The target is Clostridial hydrophobic W, from Streptomyces.

Target sequence: MAEAATEEVKVCYRAHVAGKGWMEWNCNGQFAGTVGENRAIEAMDIQVWGRGYFCADAHIRNVGWQAPYGDCVASGQVKRVGTVGQALPMEAVRITLSYGSLEGIGHVQDIGWIGPFRGDHITVGTTGQGKNLELVTLKVIG

Starting nanobody, numbered sequentially along the chain: QVQLQESGGGLVQPGGSLRLSCAASGTISSLAAMGWYRQAPGKERELVASISGRGLTHYAESVEGRFTISRDNVKNTLYLQMNSLKPEDTAMYYCRDIWTDSWGQGTQVTVSS

Folding the sequences together gives this model.
């Protein structure tokens, strides 16, 4: 008998980093971005599987939240946040799962490591401080 | 700020139907993801269904095929149509605006003969 298909649960992401462009894809707690190089993340691509639709948004230097109430995509689709080719740093990223729980950790200019942040809606980074988000990890924990 | 008010709960026999409503007021976007959650006595609050601003939906396995979430972005109202109700659906049902983490006060659904 054929077994029912089981959707894999994971989160993958990649960062567009100032002076480097798009770096490689990383998944499930792996590091996206840099530490100790004073290089902002400018954009991210994010994919989540196995937790229904998901939503994402970025807080951008001198712009604020790109989509304050978010834009959401189906499981497995790529959601891009931030900007490419405009030299605008991201300050924070926020992600919503339709169900389940994420854990995120960040590295922020002049602050260092922040987090972990946990829940079905998390924000990694800071706002209103003019401080670059330099590195993000994300993983599905529930 | 978003204010949420649920209504439509009540006592119903197994196999019956109810339609819950959640009126949203204040600053709300038609793009906001919203959801229905429930909590039975002694249990943790659990997701029932959620819907994005563009109509992407997700349902808990326990209600899929029986419940339908919908929204009217003109009226800023979230709905939950509950069909084929079972005693295990008995709970306080809450409306939530996910992005602002705003919750309503809840409406009780009791499924009993």
């Amino acid at each position: 008998m054929a077994e029912a298909a089981t959707e894999e649960v994971k989160v993958c992401y990649r960062a567009h980093v100032a002076g480097k462009g798009w770096m490689e894809w990383n998944c499930n707690g792996q590091f996206a971005g840099t530490v100790g190089e004073n290089r902002a993340i400018e954009a991210m691509d994010i994919q989540v599987w196995g937790r229904g639709y998901f939503c994402a948004d970025a807080h951008i230097r001198n712009v604020g939240w790109q989509a304050p109430y978010g834009d959401c995509v189906a499981s497995g689709q790529v959601k891009r946040v931030g900007t490419v080719g405009q030299a605008l740093p991201m300050e924070a990223v926020r992600i919503t799962l339709s169900y389940g729980s994420l854990e995120g950790i960040g590295h922020v200019q002049d602050i260092g490591w922040i987090g972990p942040f946990r829940g079905d809606h998390i924000t990694v980074g800071t706002t209103g401080q003019g401080k670059n988000l330099e590195l993000v990890t994300l993983k599905v924990i529930g | 700020q978003v204010q949420l008010q649920e209504s439509g709960g009540g006592l119903v026999q197994p196999g019956g139907s109810l339609r819950l409503s959640c009126a949203a007021s204040g600053t709300i976007s038609s793009l906001a993801a919203m959801g229905w959650y429930r909590q039975a006595p002694g249990k943790e609050r659990e997701l029932v269904a959620s819907i994005s601003g563009r109509g992407l939906t997700h349902y808990a396995e326990s209600v899929e095929g029986r419940f339908t979430i919908s929204r009217d972005n003109v009226k800023n109202t979230l709905y939950l149509q509950m069909n084929s109700l079972k005693p295990e659906d008995t709970a306080m049902y809450y409306c939530r605006d996910i992005w602002t983490d705003s919750w309503g006060q809840g409406t009780q659904v009791t499924v009993s003969s």

All structures and binding effects described here come from prediction, not measurement.

Together, the swaps L31->S and S50->I likely make the nanobody a far looser binder than the starting design. In the parent sequence, L31 of CDR1 only grazes target Y69, while S50 of CDR2 hydrogen-bonds to target Y53. The mutant cannot be placed on the target with confidence. Isoleucine has no hydroxyl to keep that bond, a plausible cause, although the two swaps cannot be separated.

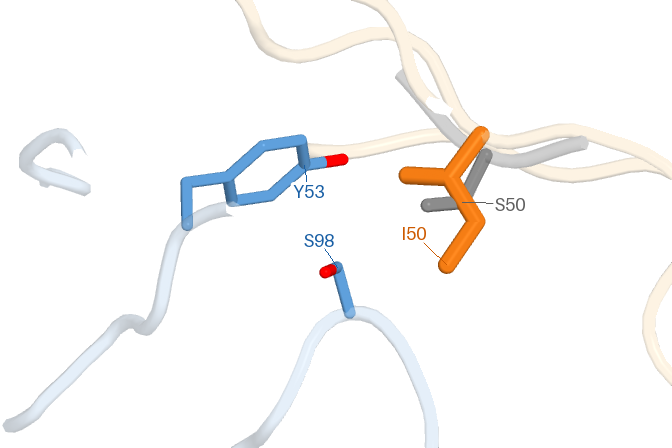
The S50->I swap near target Y53 and S98, with the old side chain gray, the new one orange and target residues blue. The close-ups each come from a single predicted structure, whose polar contacts are dashed; the text goes by what most predictions agree on, which may be fewer bonds.

After L56->R in CDR2, predicted binding falls sharply. The leucine lies against target Y53, C72 and V73, a largely nonpolar patch, and with arginine no reliable complex emerges. A long, charged side chain is presumably a poor substitute for a compact hydrocarbon on this surface.

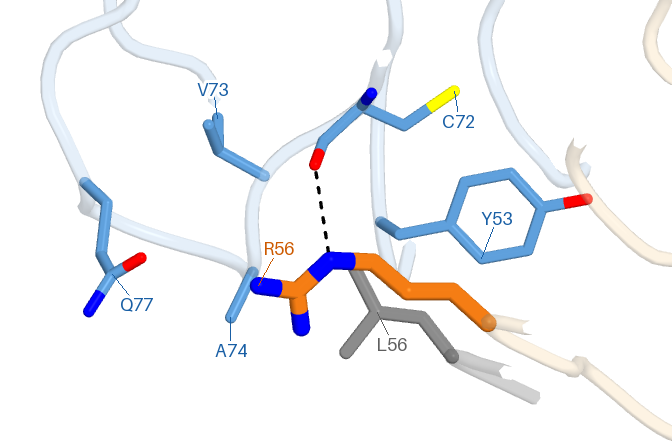
The L56->R swap with target Y53, C72, V73, A74 and Q77.

The calculations indicate that W99->S in CDR3 is roughly neutral toward complex formation. The tryptophan spreads over target C55, A56, D57, Y69, G70, R94 and H121. Serine retains the contact with Y69 and makes a backbone hydrogen bond to H121. Broad as it is, the ring's footprint appears dispensable, perhaps because the new bond compensates. The parent sequence keeps W99.

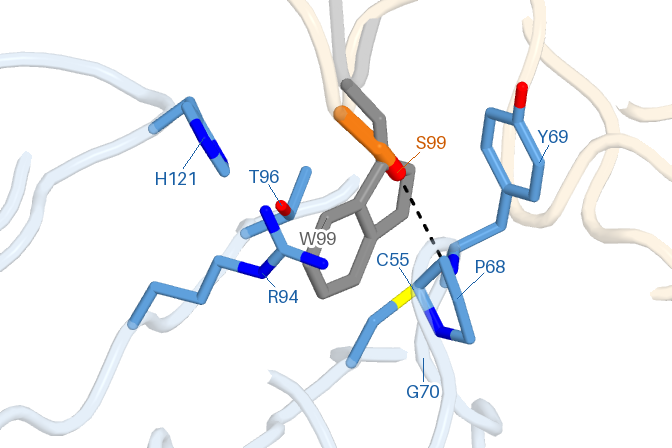
The W99->S swap with target C55, P68, Y69, G70, R94, T96 and H121.

Introducing S50->R should make binding much weaker. The serine that hydrogen-bonds to target Y53 is here replaced on its own, and the modelled complex loses any dependable arrangement. Both isoleucine and arginine are larger than serine, so the two mutants are consistent with a need for a small polar residue beside the tyrosine.

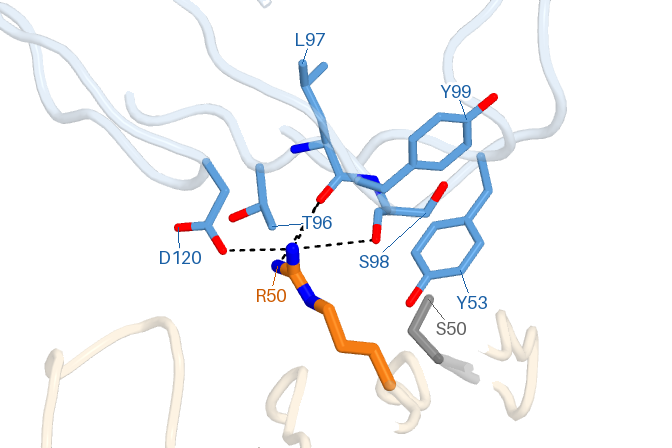
The S50->R swap with target Y53, T96, L97, S98, Y99 and D120.

With L31->I and H58->L built in, the target is expected to find the nanobody a looser partner. Binder I31 rests on target Y69 more fully than the leucine does. In CDR2, H58 touches target Y53, S98 and Y99, whereas L58 keeps S98 and Y99 but lets go of Y53. That loss may outweigh the gain in CDR1, though neither swap is tested alone.

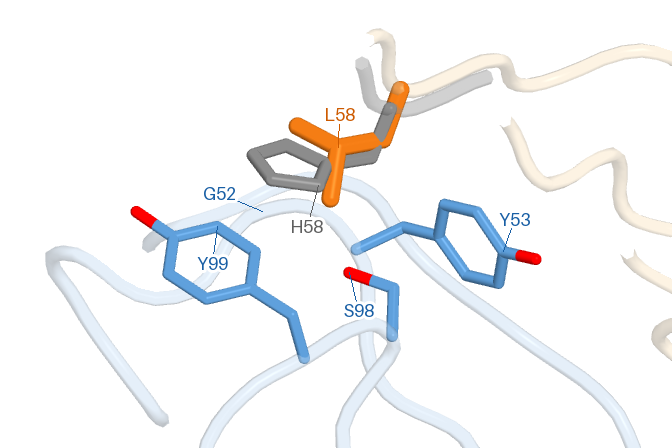
The H58->L swap with target G52, Y53, S98 and Y99.

Y59->M in CDR2 likely leaves the binder neither tighter nor looser than the parent sequence. Neither tyrosine nor methionine makes a lasting contact with the target. Elsewhere, binder H58 parts from target S98 and binder W99 from target Y69, with little apparent cost. The swap is not retained.

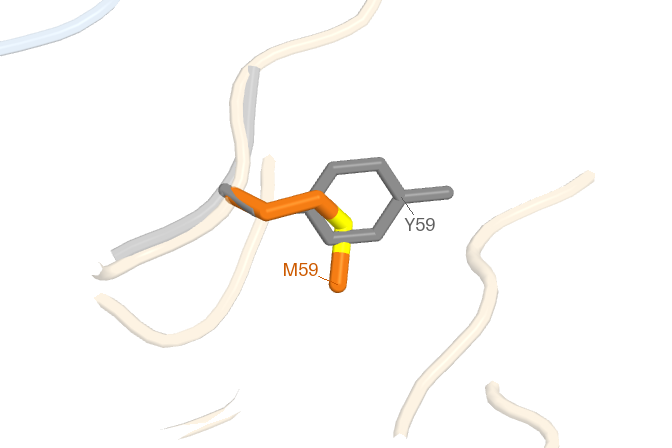
The Y59->M swap, with no target residue close enough to be drawn.

Predicted binding improves after R54->N in CDR2 and I98->P in CDR3. Binder R54 forms a salt bridge with target D71, and N54 exchanges it for a hydrogen bond to the backbone of target C72. P98 sits against target T96, as the isoleucine does. Binder A33 also comes into contact with target Y53, while binder W99 withdraws from target Y69 and G70.

A short amide may suit this target loop better than a flexible charged chain, and proline may stiffen CDR3, but the credit cannot be divided. This mutant becomes the parent sequence.

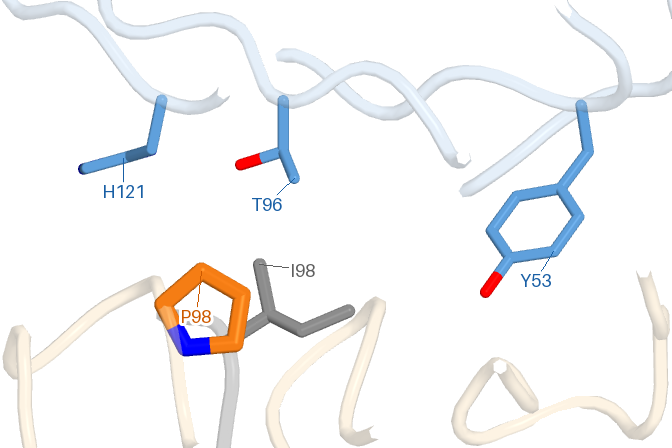
The I98->P swap with target Y53, T96 and H121.

The calculations indicate that S30->D and S52->D together strongly disfavor complex formation. S30 in CDR1 merely brushes target Y69, but S52 in CDR2 nestles against target Y53 and C72 and makes a backbone hydrogen bond to Y53. No trustworthy binding geometry is found for the mutant. Burying a carboxylate at position 52 could be costly, particularly near the acidic target D71, although D30 may also contribute.

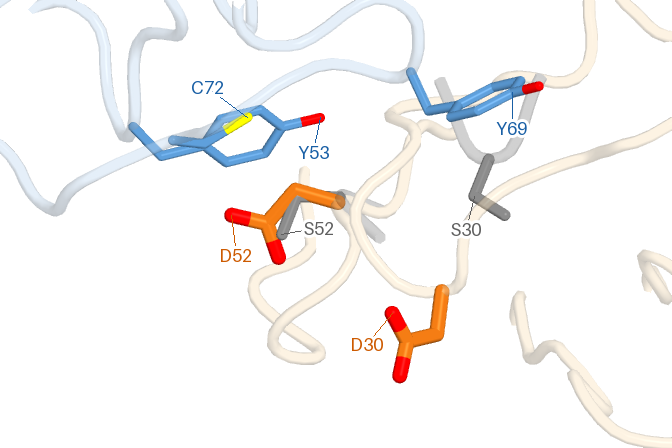
The S52->D and S30->D swaps with target Y53, Y69 and C72.

Combining N54->F with W99->H should weaken binding greatly. In the parent sequence, N54 bonds to the backbone of target C72, and W99 leans on target R94 and H121. The mutant's position on the target is too uncertain to show new contacts. Phenylalanine cannot make the amide's hydrogen bond, and the earlier tolerance of serine at position 99 points tentatively to F54, without clearing the histidine.

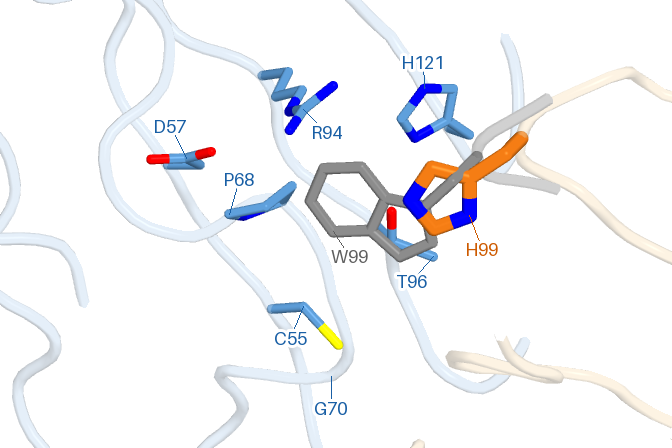
The W99->H swap with target C55, D57, P68, G70, R94, T96 and H121.

If the nanobody carries A32->Y and L56->A, the target is predicted to find it a much looser partner. A32 in CDR1 fits against target C55, where a tyrosine ring may lack room. At binder position 56, alanine has little with which to cover target Y53, C72 and V73. Either crowding or lost packing could explain why no convincing complex forms in the model.

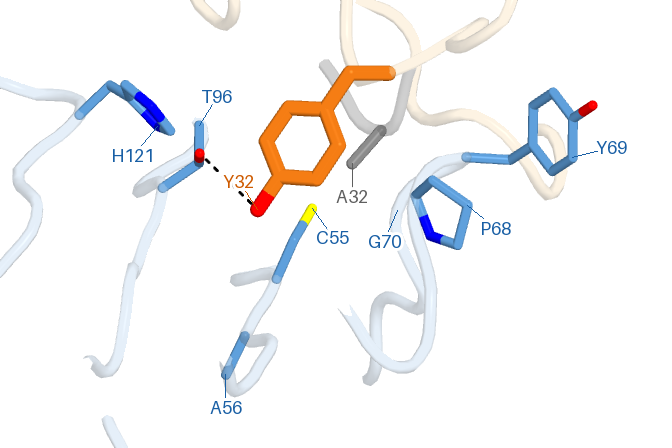
The A32->Y swap with target C55, A56, P68, Y69, G70, T96 and H121.

R96->N in CDR3 likely yields a far looser binder than the parent sequence. The arginine forms a salt bridge with target D120, whereas the shorter, neutral asparagine makes no steady contact. Binder P98 also loses its hold on target T96. Since this is the only swap, the result suggests that the charge pair anchors CDR3 and helps position its neighbours.

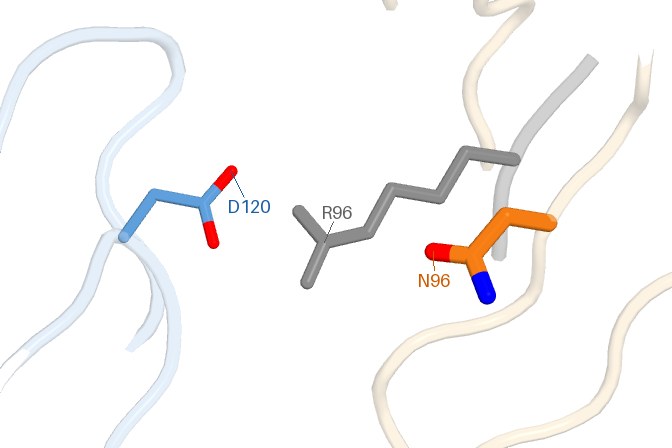
The R96->N swap with target D120.

After S30->K and L56->N, computed binding is greatly reduced. Binder K30 gives up the serine's faint contact with target Y69. N56 still meets target Y53 but no longer reaches C72 or V73, and CDR2 loses the hydrogen bonds from I51 to target Y53 and from N54 to target C72. Binder W99 gains contacts with target C55, A56 and Y69, evidently to little avail. Although K30 may play a part, the results with arginine, alanine and asparagine all fit a need for a sizeable nonpolar side chain at position 56.

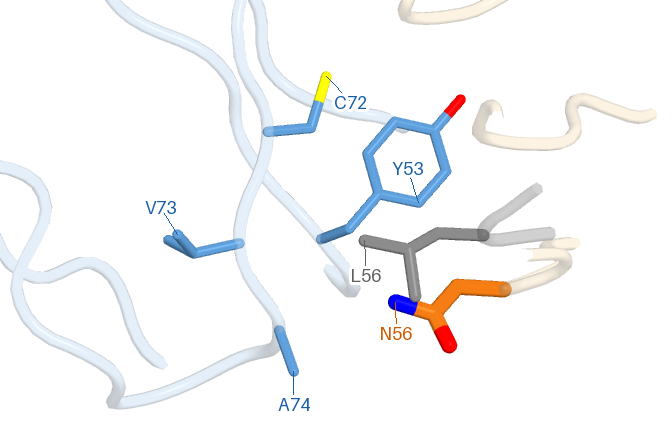
The L56->N swap with target Y53, C72, V73 and A74.

The calculations indicate that A33->L in CDR1, together with W99->S, strongly favors complex formation. Where the alanine touches only target Y53, L33 extends to target C55 and T96 as well. S99 stays against target H121 and releases R94. Further contacts appear nearby: binder A32 meets target Y69, and the backbones of binder G53 and N54 hydrogen-bond to that of target G70.

Leucine plausibly fills space that alanine leaves empty, and removing the tryptophan may let the loops settle closer. W99->S alone is about neutral in the starting design, which hints at a role for L33, but that background differs and the swaps may cooperate. Both pass into the parent sequence.

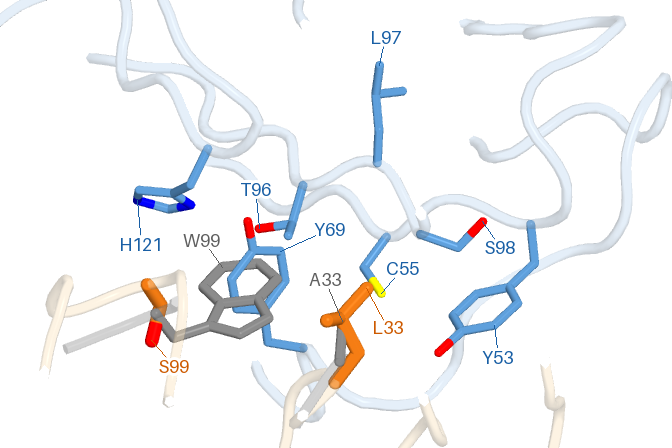
The A33->L and W99->S swaps with target Y53, C55, Y69, T96, L97, S98 and H121.

Adding S52->R and P98->I should make binding much weaker. Binder S52 is tucked against target Y53 and C72, while P98 now only skims target T96, D120 and H121. The mutant has no well-defined docking position. Because the starting design accommodates I98, arginine is the likelier cause, though it is not isolated. Like the aspartate tried earlier, it puts extra bulk and charge into an apparently snug site.

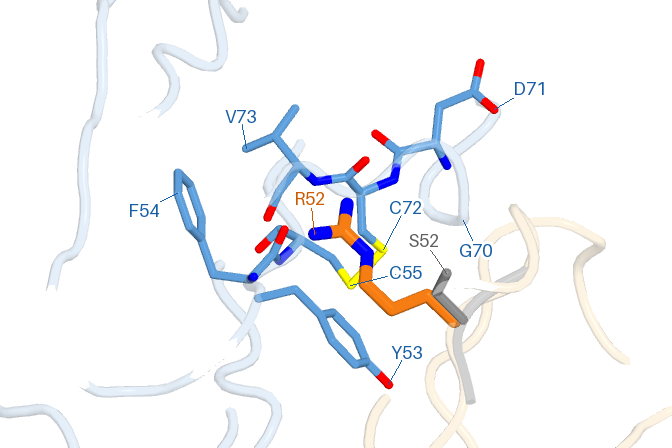
The S52->R swap, laid onto the earlier design's pose, with target Y53, F54, C55, G70, D71, C72 and V73.

With H58->V in place, the target is expected to find the nanobody a tighter partner. In the current parent sequence, the histidine contacts target Y53 and Y99, whereas valine contacts Y53 and S98. Unlike the leucine tried earlier, valine keeps Y53, and its short, branched shape may fit better beside the ring. The contacts alone do not fully explain the gain. The swap is retained.

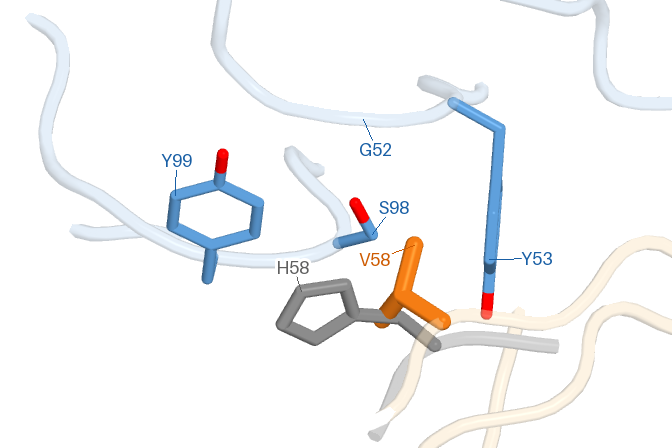
The H58->V swap with target G52, Y53, S98 and Y99.

This last mutant is the best design overall. It carries A33->L, R54->N, H58->V, I98->P and W99->S, has a confidently modelled interface, and is predicted to bind far better than the starting nanobody.

Final sequence: QVQLQESGGGLVQPGGSLRLSCAASGTISSLALMGWYRQAPGKERELVASISGNGLTVYAESVEGRFTISRDNVKNTLYLQMNSLKPEDTAMYYCRDPSTDSWGQGTQVTVSS

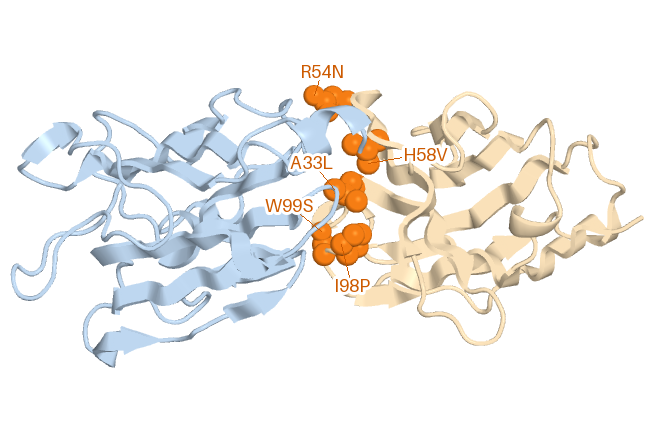
The final complex, with the target pale blue, the binder pale orange and the side chains that differ from the start as orange spheres.

The predictions favor a binder that encloses target Y53 with small polar residues and aliphatic side chains. Serines at binder positions 50 and 52, along with I51, supply hydrogen bonds to this tyrosine. Around it, L33 reaches target C55 and T96, L56 covers target C72 and V73, and V58 meets target S98. At the margins, the small binder A32 lies against target C55 and Y69, and framework L47 against target Y99.

The favored polar anchors are an arginine at binder position 96, paired with target D120, and hydrogen bonds from binder G53 and N54 to the backbone of the target loop spanning G70 to C72. Proline at binder position 98 and serine at 99 suffice beside target T96 and H121, and neither the salt bridge to target D71 nor a large aromatic residue at 99 appears necessary. The predictions argue against bulk or charge at binder positions 50 and 52, a polar or very small residue at 56, and loss of R96. Aromatic rings at binder positions 32 and 54 also look unfavorable, though each is seen only alongside another swap.